# Fitting a nanobody to a STAS/SEC14 domain

A protein surface that mixes oily and charged side chains poses a double problem: a binder must cover the nonpolar parts closely while replacing the hydrogen bonds that buried polar groups once made with water. Here that surface belonged to a STAS/SEC14 domain-containing protein from Alphaproteobacteria, and the binder was a 113-residue nanobody. All structures and binding outcomes below were predicted by a model, and none was measured.

Target sequence: MPIHFTIDHKARYVEAKFDGHLVLKDIEDFCDAVVGQNGLSYRKLIDGRTAYGTYNDADVMALGARLSAYETYGPRGALALVPAPEFSLELVDRLMNLGKGGRPAKGFLSIDAARKWLAEQPEA

Starting nanobody: QVQLQESGGGLVQPGGSLRLSCAASGTIFSMNSMGWYRQAPGKERELVASIGSRGLILYAESVEGRFTISRDNVKNTLYLQMNSLKPEDTAMYYCRDYETKSWGQGTQVTVSS

Numbering runs sequentially along each chain, without an antibody scheme. Every mutation was in the nanobody, and each round was compared with the parent sequence, the best design up to that point. The starting nanobody had no reliably predicted placement on the target.

## Round 1

Serine 33 to asparagine in CDR1 came with glycine 52 to phenylalanine and arginine 54 to leucine in CDR2. None of the old residues had a known partner. The variant ranked lower. Its placement remained uncertain, so contacts could not explain the drop.

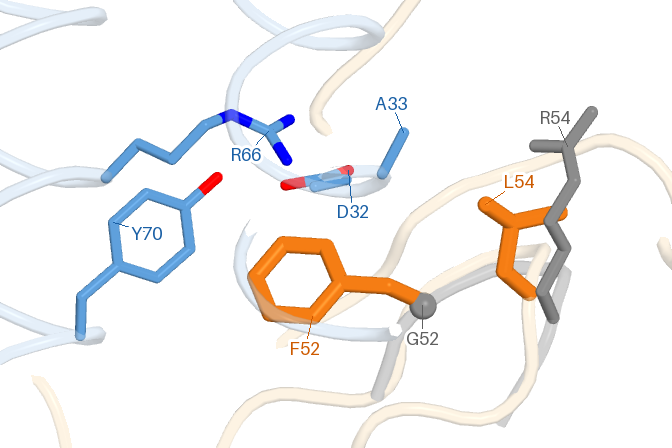
Arginine 54 to leucine and glycine 52 to phenylalanine near target Asp32, Ala33, Arg66 and Tyr70, with the old binder laid onto the new pose, old side chains gray, new ones orange and target residues blue. Here and below, any dashes link polar atoms that lie close in one sampled model; the text counts only contacts that most of the models share.

## Round 2

Arginine 54 to asparagine removed a charge, and tyrosine 98 to phenylalanine removed a CDR3 hydroxyl, both from residues without established contacts. The predicted effect was negative, and no dependable binding mode emerged.

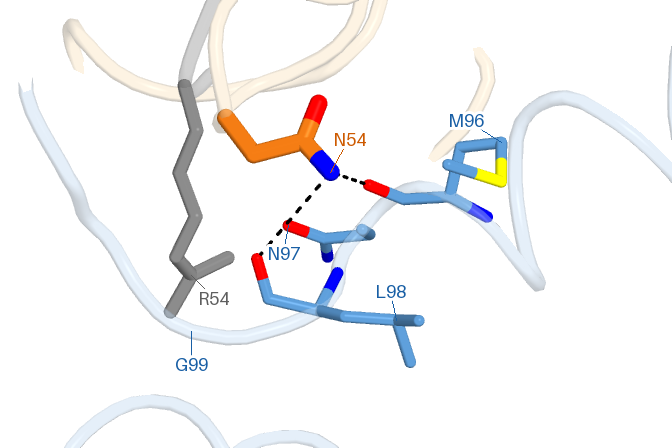
Arginine 54 to asparagine near target Met96, Asn97 and Leu98, with the old binder laid onto the new pose.

## Round 3

Two CDR2 residues with no assigned partners changed, leucine 56 to glutamine and leucine 58 to methionine. This pair ranked below the parent sequence. The longer, more flexible side chains left the nanobody's position unresolved.

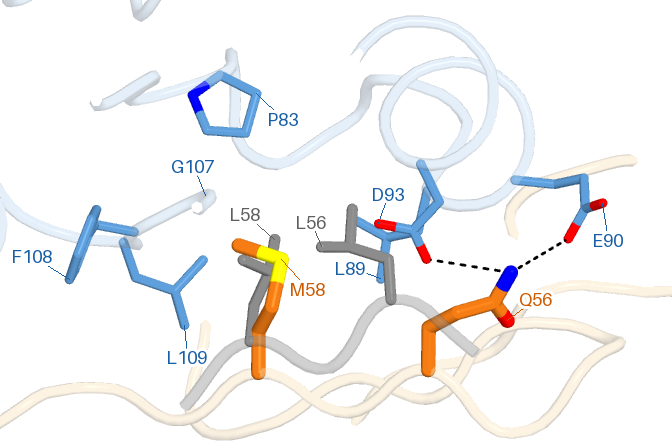
Leucine 56 to glutamine and leucine 58 to methionine near target Pro83, Leu89, Asp93 and Phe108.

## Round 4

Leucine 56 to valine and tyrosine 59 to valine shortened two side chains whose contacts were unknown. The predicted effect was negative, again without a trustworthy complex to interpret.

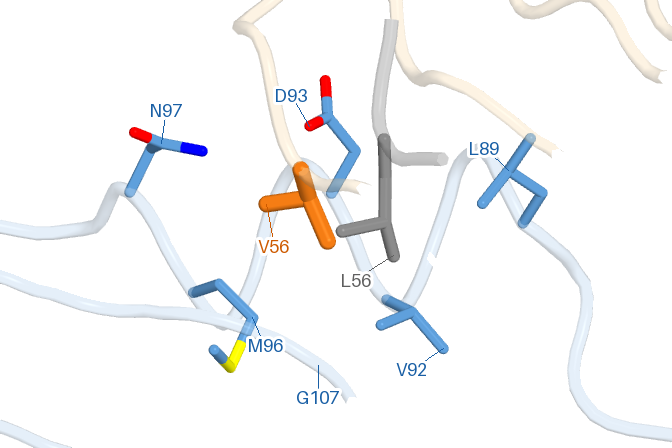
Leucine 56 to valine near target Leu89, Val92, Asp93 and Met96.

## Round 5

Glycine 52 to leucine added bulk to CDR2, while arginine 96 to glycine took it from CDR3. Neither old residue had a defined contact. The design ranked lower and found no settled position, so the starting nanobody remained the parent sequence.

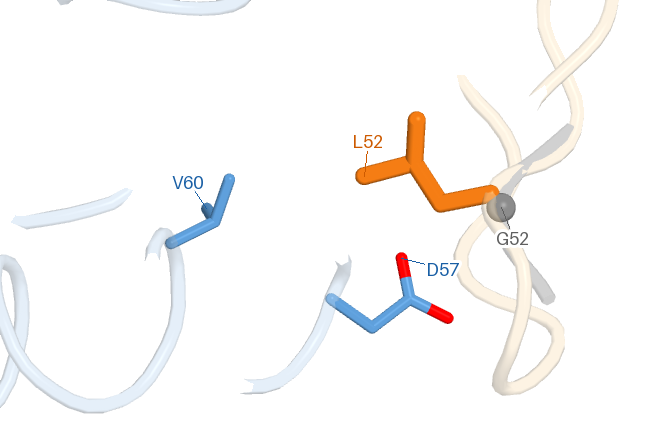
Glycine 52 to leucine near target Asp57 and Val60, with the old binder laid onto the new pose.

## Round 6

Serine 53 to alanine, arginine 54 to leucine and leucine 56 to phenylalanine replaced neighboring CDR2 residues that had no known partners. The predicted effect was positive, and all three were carried forward.

A credible complex now appeared. The binder's Ala53, Leu54, Gly55 and Phe56 made backbone hydrogen bonds to target Asp93. Leu54 lay against the target's helical Asp93, Arg94 and Asn97, while Phe56 reached between the helix and a strand, touching target Leu89, Val92, Asp93, Met96 and Gly107. Backbone amides suit a carboxylate, and a flat nonpolar ring suits such an oily recess, so the loop probably met both needs at once. No single mutation could take the credit, and Leu54 had also been part of the lower-ranked variant in round 1.

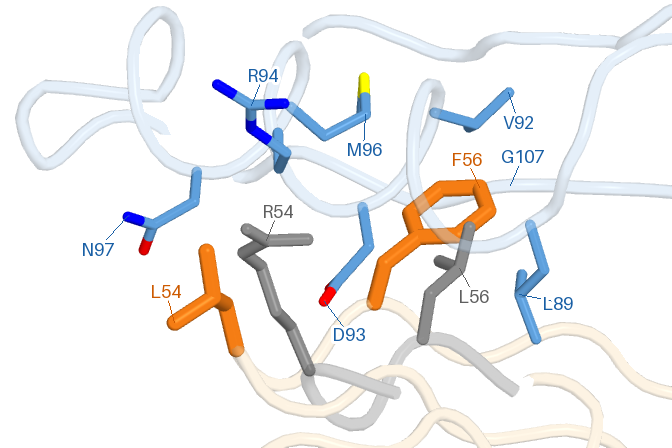
Leucine 56 to phenylalanine and arginine 54 to leucine among target Leu89, Val92, Asp93, Arg94, Met96 and Asn97.

## Round 7

Isoleucine 51 to valine trimmed a residue that only grazed target Leu89. The predicted effect was neutral, and the parent sequence was kept. Valine brushed the same residue, suggesting that the missing carbon had contributed little.

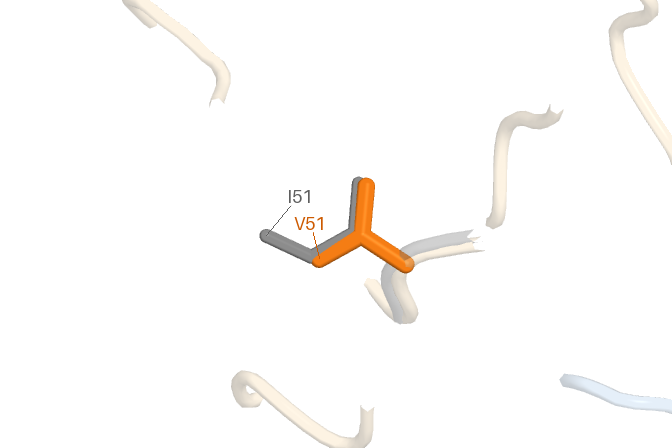
Isoleucine 51 to valine, with no target residue close enough to be drawn.

## Round 8

Serine 50 to glutamate was paired with leucine 54 to serine. Ser50 had lightly touched target Leu89, while Leu54 had rested on target Asp93, Arg94 and Asn97 and hydrogen bonded to Asp93 through its backbone. The variant ranked far lower and lost its defined placement. A charge beside an oily target residue, the loss of leucine's packing, or both could have been responsible.

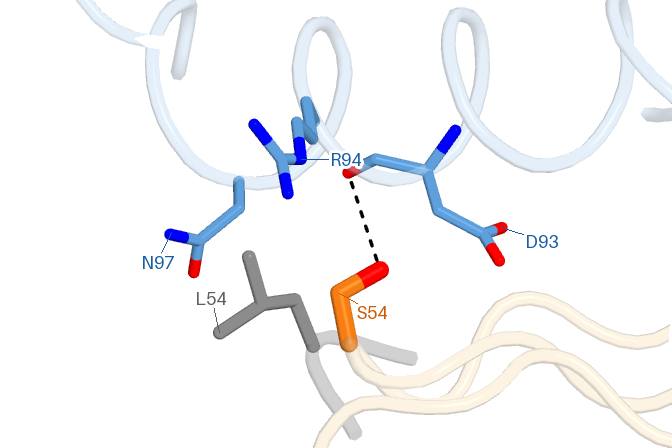
Leucine 54 to serine beside target Asp93, Arg94 and Asn97.

## Round 9

The mutations were glycine 52 to arginine, glycine 55 to asparagine and phenylalanine 56 to tyrosine. Gly52 had skimmed target Leu89 and Asp93, Gly55 had bonded to Asp93, and Phe56 had filled the recess. The predicted effect was strongly negative, with no reliable complex. Side chains in place of the glycines may have crowded or reshaped the loop, and tyrosine's hydroxyl may have lacked a partner.

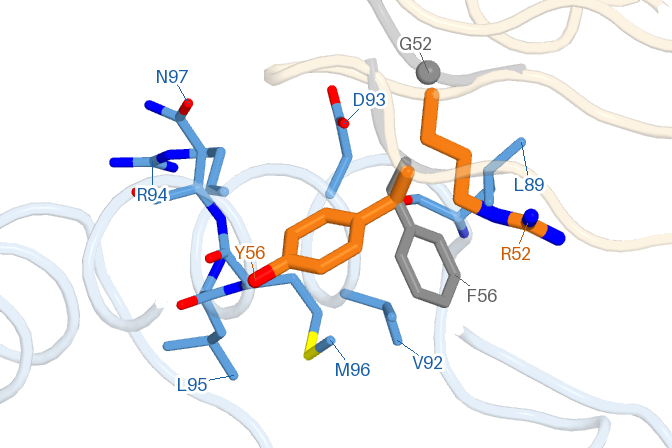
Phenylalanine 56 to tyrosine and glycine 52 to arginine near target Leu89, Val92, Asp93 and Met96, with the variant laid onto the earlier pose.

## Round 10

Serine 33 to tyrosine and phenylalanine 56 to tryptophan enlarged two residues that touched target Leu89, the latter from within the recess. The design ranked far below the parent sequence and could no longer be placed with confidence. Either ring may have been too large for the space available.

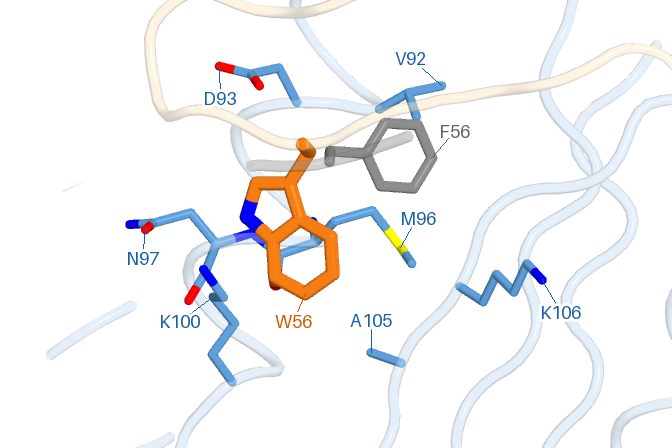
Phenylalanine 56 to tryptophan near target Val92, Asp93, Met96 and Asn97.

## Round 11

This round combined serine 33 to threonine, leucine 54 to tyrosine and leucine 58 to methionine. Ser33 had met target Leu89, Leu54 had lain along the helix, and Leu58 had covered target Pro83, Gly107 and Phe108. The predicted effect was negative, and the binding mode became uncertain. Each replacement changed the shape of a packing residue, which may have spoiled a close fit.

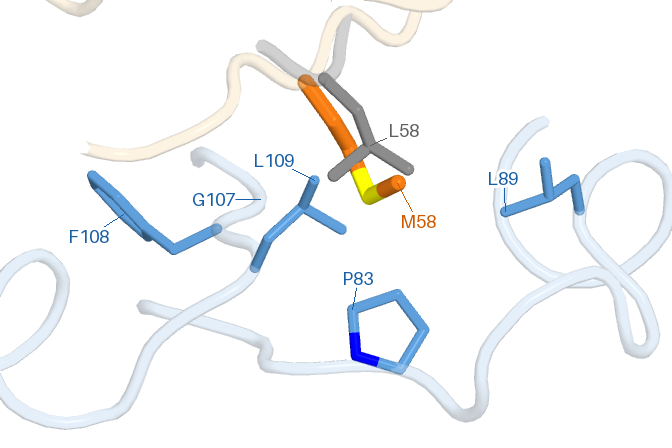
Leucine 58 to methionine near target Pro83, Leu89, Gly107 and Phe108.

## Round 12

Serine 33 to methionine accompanied leucine 58 to lysine and tyrosine 59 to arginine. Ser33 and Leu58 had the contacts just described, and Tyr59 had made glancing contact with target Leu109. The ranking fell steeply, and no convincing complex remained. Lysine would have brought a charge onto a nonpolar patch, although the other mutations may have mattered as much.

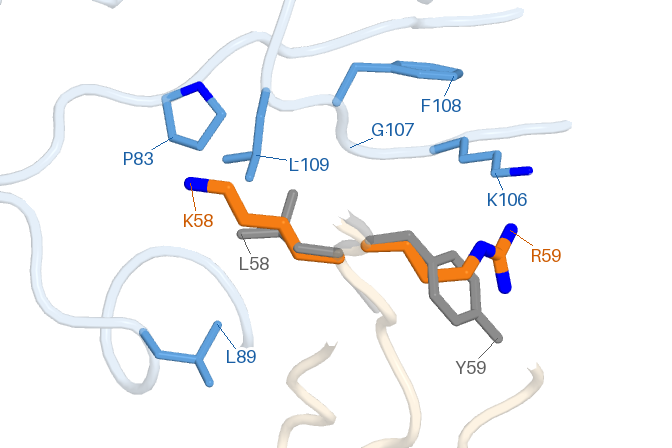
Leucine 58 to lysine and tyrosine 59 to arginine near target Pro83, Lys106, Phe108 and Leu109, with the variant laid onto the earlier pose.

## Round 13

In CDR1, methionine 31 to arginine came with methionine 34 to tryptophan. Met31 had no persistent target contact, and Met34 only brushed target Leu89. The variant ranked higher and became the parent sequence. Neither new residue touched the target consistently, so the contacts did not explain the gain.

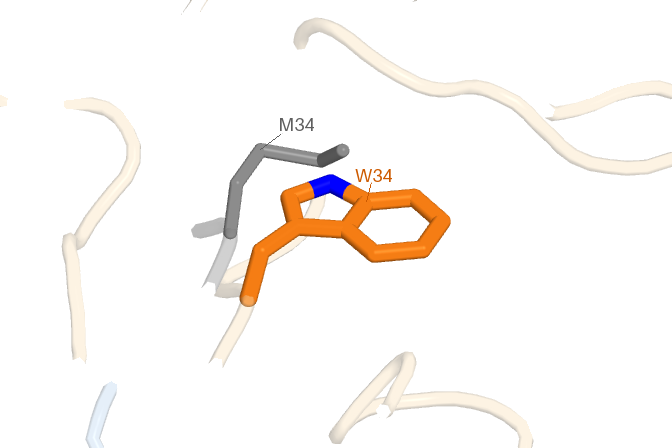
Methionine 34 to tryptophan, with no target residue close enough to be drawn.

## Round 14

Phenylalanine 56 to serine, made alone, removed the ring that sat against target Leu89, Val92, Asp93, Met96 and Gly107. The predicted effect was large and negative, and the nanobody lost its defined position. Serine could in principle still offer a backbone hydrogen bond to target Asp93, so the result pointed to the ring's packing as an anchor.

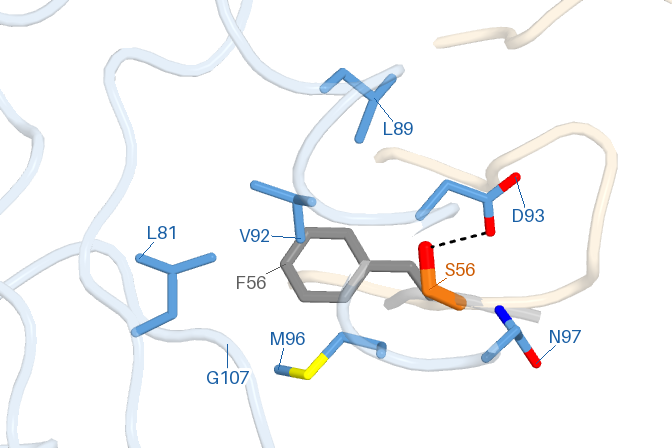
Phenylalanine 56 to serine near target Leu81, Leu89, Val92 and Met96.

## Round 15

Isoleucine 57 to threonine put a smaller, polar side chain at a position that had just reached target Gly107. The design ranked higher, and the mutation was retained.

Thr57 itself made no lasting contact. Elsewhere, the binder's Tyr37 gained a hydrogen bond to target Glu86, its Leu47 and Leu58 met target Pro85, and its Glu61 lost a hydrogen bond to target Ser110. The benefit may have come indirectly, from a shift in how the nanobody sat.

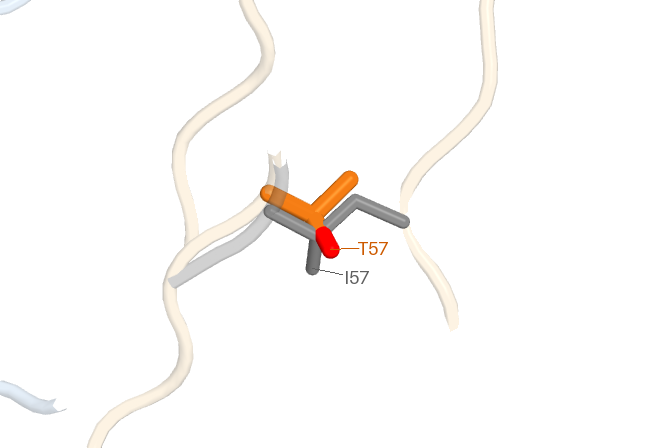
Isoleucine 57 to threonine, with no target residue close enough to be drawn.

## Round 16

Serine 50 to leucine and isoleucine 51 to glutamine replaced two residues at the fringe of target Leu89. The predicted effect was positive, and both entered the parent sequence.

Leu50 pressed against target Phe87 and Leu89, while Gln51 had no regular partner. The binder's Phe56 and Leu58 also reached target Phe87, and Thr57 formed a backbone-to-backbone hydrogen bond with target Gly107. The binder's Tyr37 lost its bond to target Glu86, and its Leu47 left target Pro85 and Leu109. A larger hydrophobic cluster around the target's Phe87 plausibly outweighed those losses, though neither mutation was tested alone.

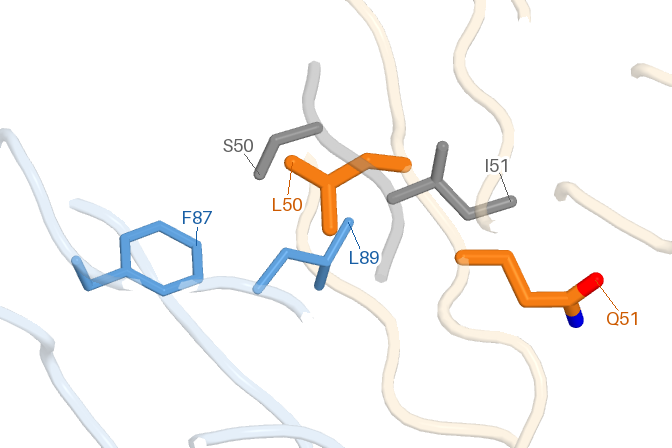
Serine 50 to leucine and isoleucine 51 to glutamine, with target Phe87 and Leu89.

## Round 17

Glycine 52 to glutamate, glycine 55 to arginine and phenylalanine 56 to glutamine altered the residues around target Asp93. Gly52 had grazed it and target Leu89, Gly55 had bonded to it, and Phe56 had also occupied the recess, now including target Phe87. The variant ranked much lower, with no dependable placement. Loss of the ring could have sufficed, as in round 14, so the cost of replacing the glycines stayed unknown.

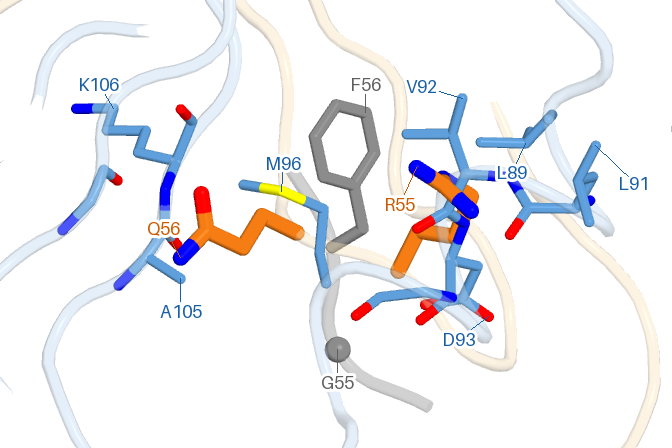
Phenylalanine 56 to glutamine and glycine 55 to arginine near target Leu89, Val92, Asp93 and Met96, with the variant laid onto the earlier pose.

## Round 18

Leucine 54 to isoleucine was combined with threonine 57 to alanine. Leu54 had lain on target Asp93, Arg94 and Asn97, and Thr57 had bonded to the backbone of target Gly107. The predicted effect was strongly negative.

Ile54 kept all of leucine's contacts, including the backbone bond to target Asp93. Ala57 lost the bond to target Gly107, and the binder's Tyr59 came away from target Lys106. Branched residues such as threonine favor an extended backbone, so alanine may have loosened this stretch, but isoleucine could have contributed too.

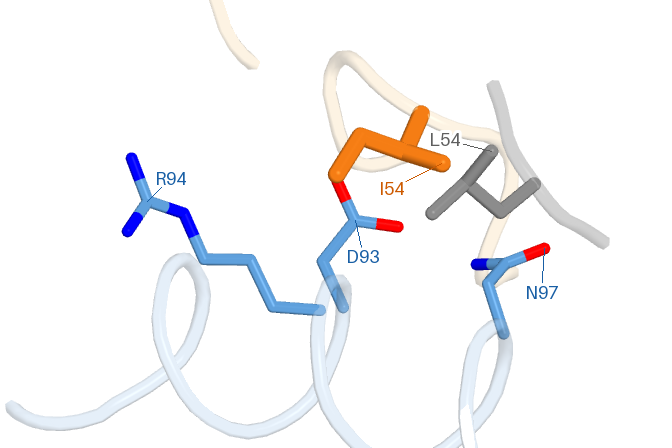
Leucine 54 to isoleucine beside target Asp93, Arg94 and Asn97.

## Round 19

Serine 33 to tyrosine, at a residue touching target Leu89, was paired with leucine 54 to isoleucine, at one lying along the target helix. This design ranked far lower and had no reliable placement. Since Ile54 had allowed a defined complex in round 18, crowding by Tyr33 was the likelier cause of that loss, though it was not isolated.

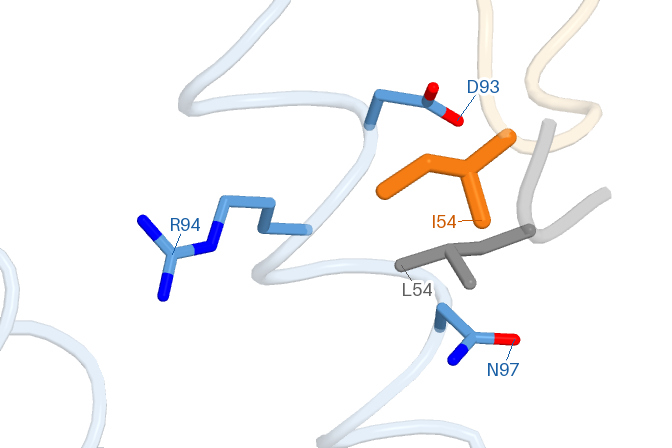
Leucine 54 to isoleucine, with target Asp93, Arg94 and Asn97.

## What the target wanted

The best design came from round 16 and carried the mutations of rounds 6, 13, 15 and 16. It ranked far higher than the start, with a moderately confident predicted interface.

Final nanobody: QVQLQESGGGLVQPGGSLRLSCAASGTIFSRNSWGWYRQAPGKERELVALQGALGFTLYAESVEGRFTISRDNVKNTLYLQMNSLKPEDTAMYYCRDYETKSWGQGTQVTVSS

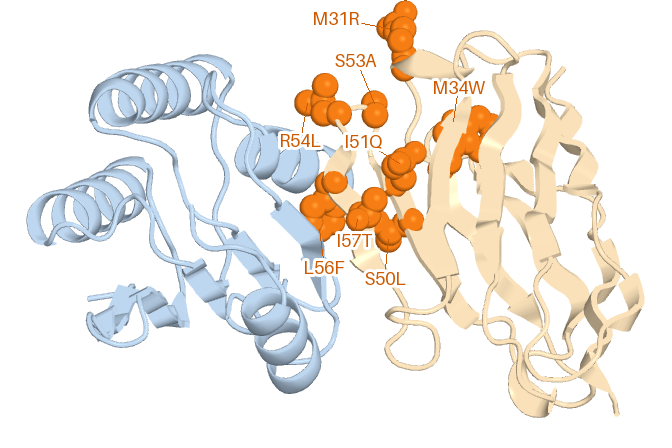
The whole final complex, with the target pale blue, the binder pale orange and side chains that differ from the start as orange spheres.

The predictions favored an interface carried by CDR2. Its best-supported anchor was phenylalanine at position 56, among target Phe87, Leu89, Val92 and Met96, while the binder's backbone from 53 to 56 hydrogen bonded to target Asp93. Leucines suited binder positions 50 and 58, around target Phe87, and 54, along the helix. Threonine at 57 accompanied a backbone link to target Gly107.

At the rim, the binder's Ser33 and Tyr98 touched target Leu89, and its Tyr59 touched target Lys106. In the framework, Glu61 hydrogen bonded to target Ser110, and Glu64 formed a salt bridge with target Lys106 and lay against target Phe108.

The predictions most clearly disfavored giving up the ring at binder position 56. They also argued against tyrosine or tryptophan there, charges at 50 or 58, anything larger than serine at 33, and replacing the leucine at 54 or the glycines at 52 and 55, although those warnings all came from combined mutations.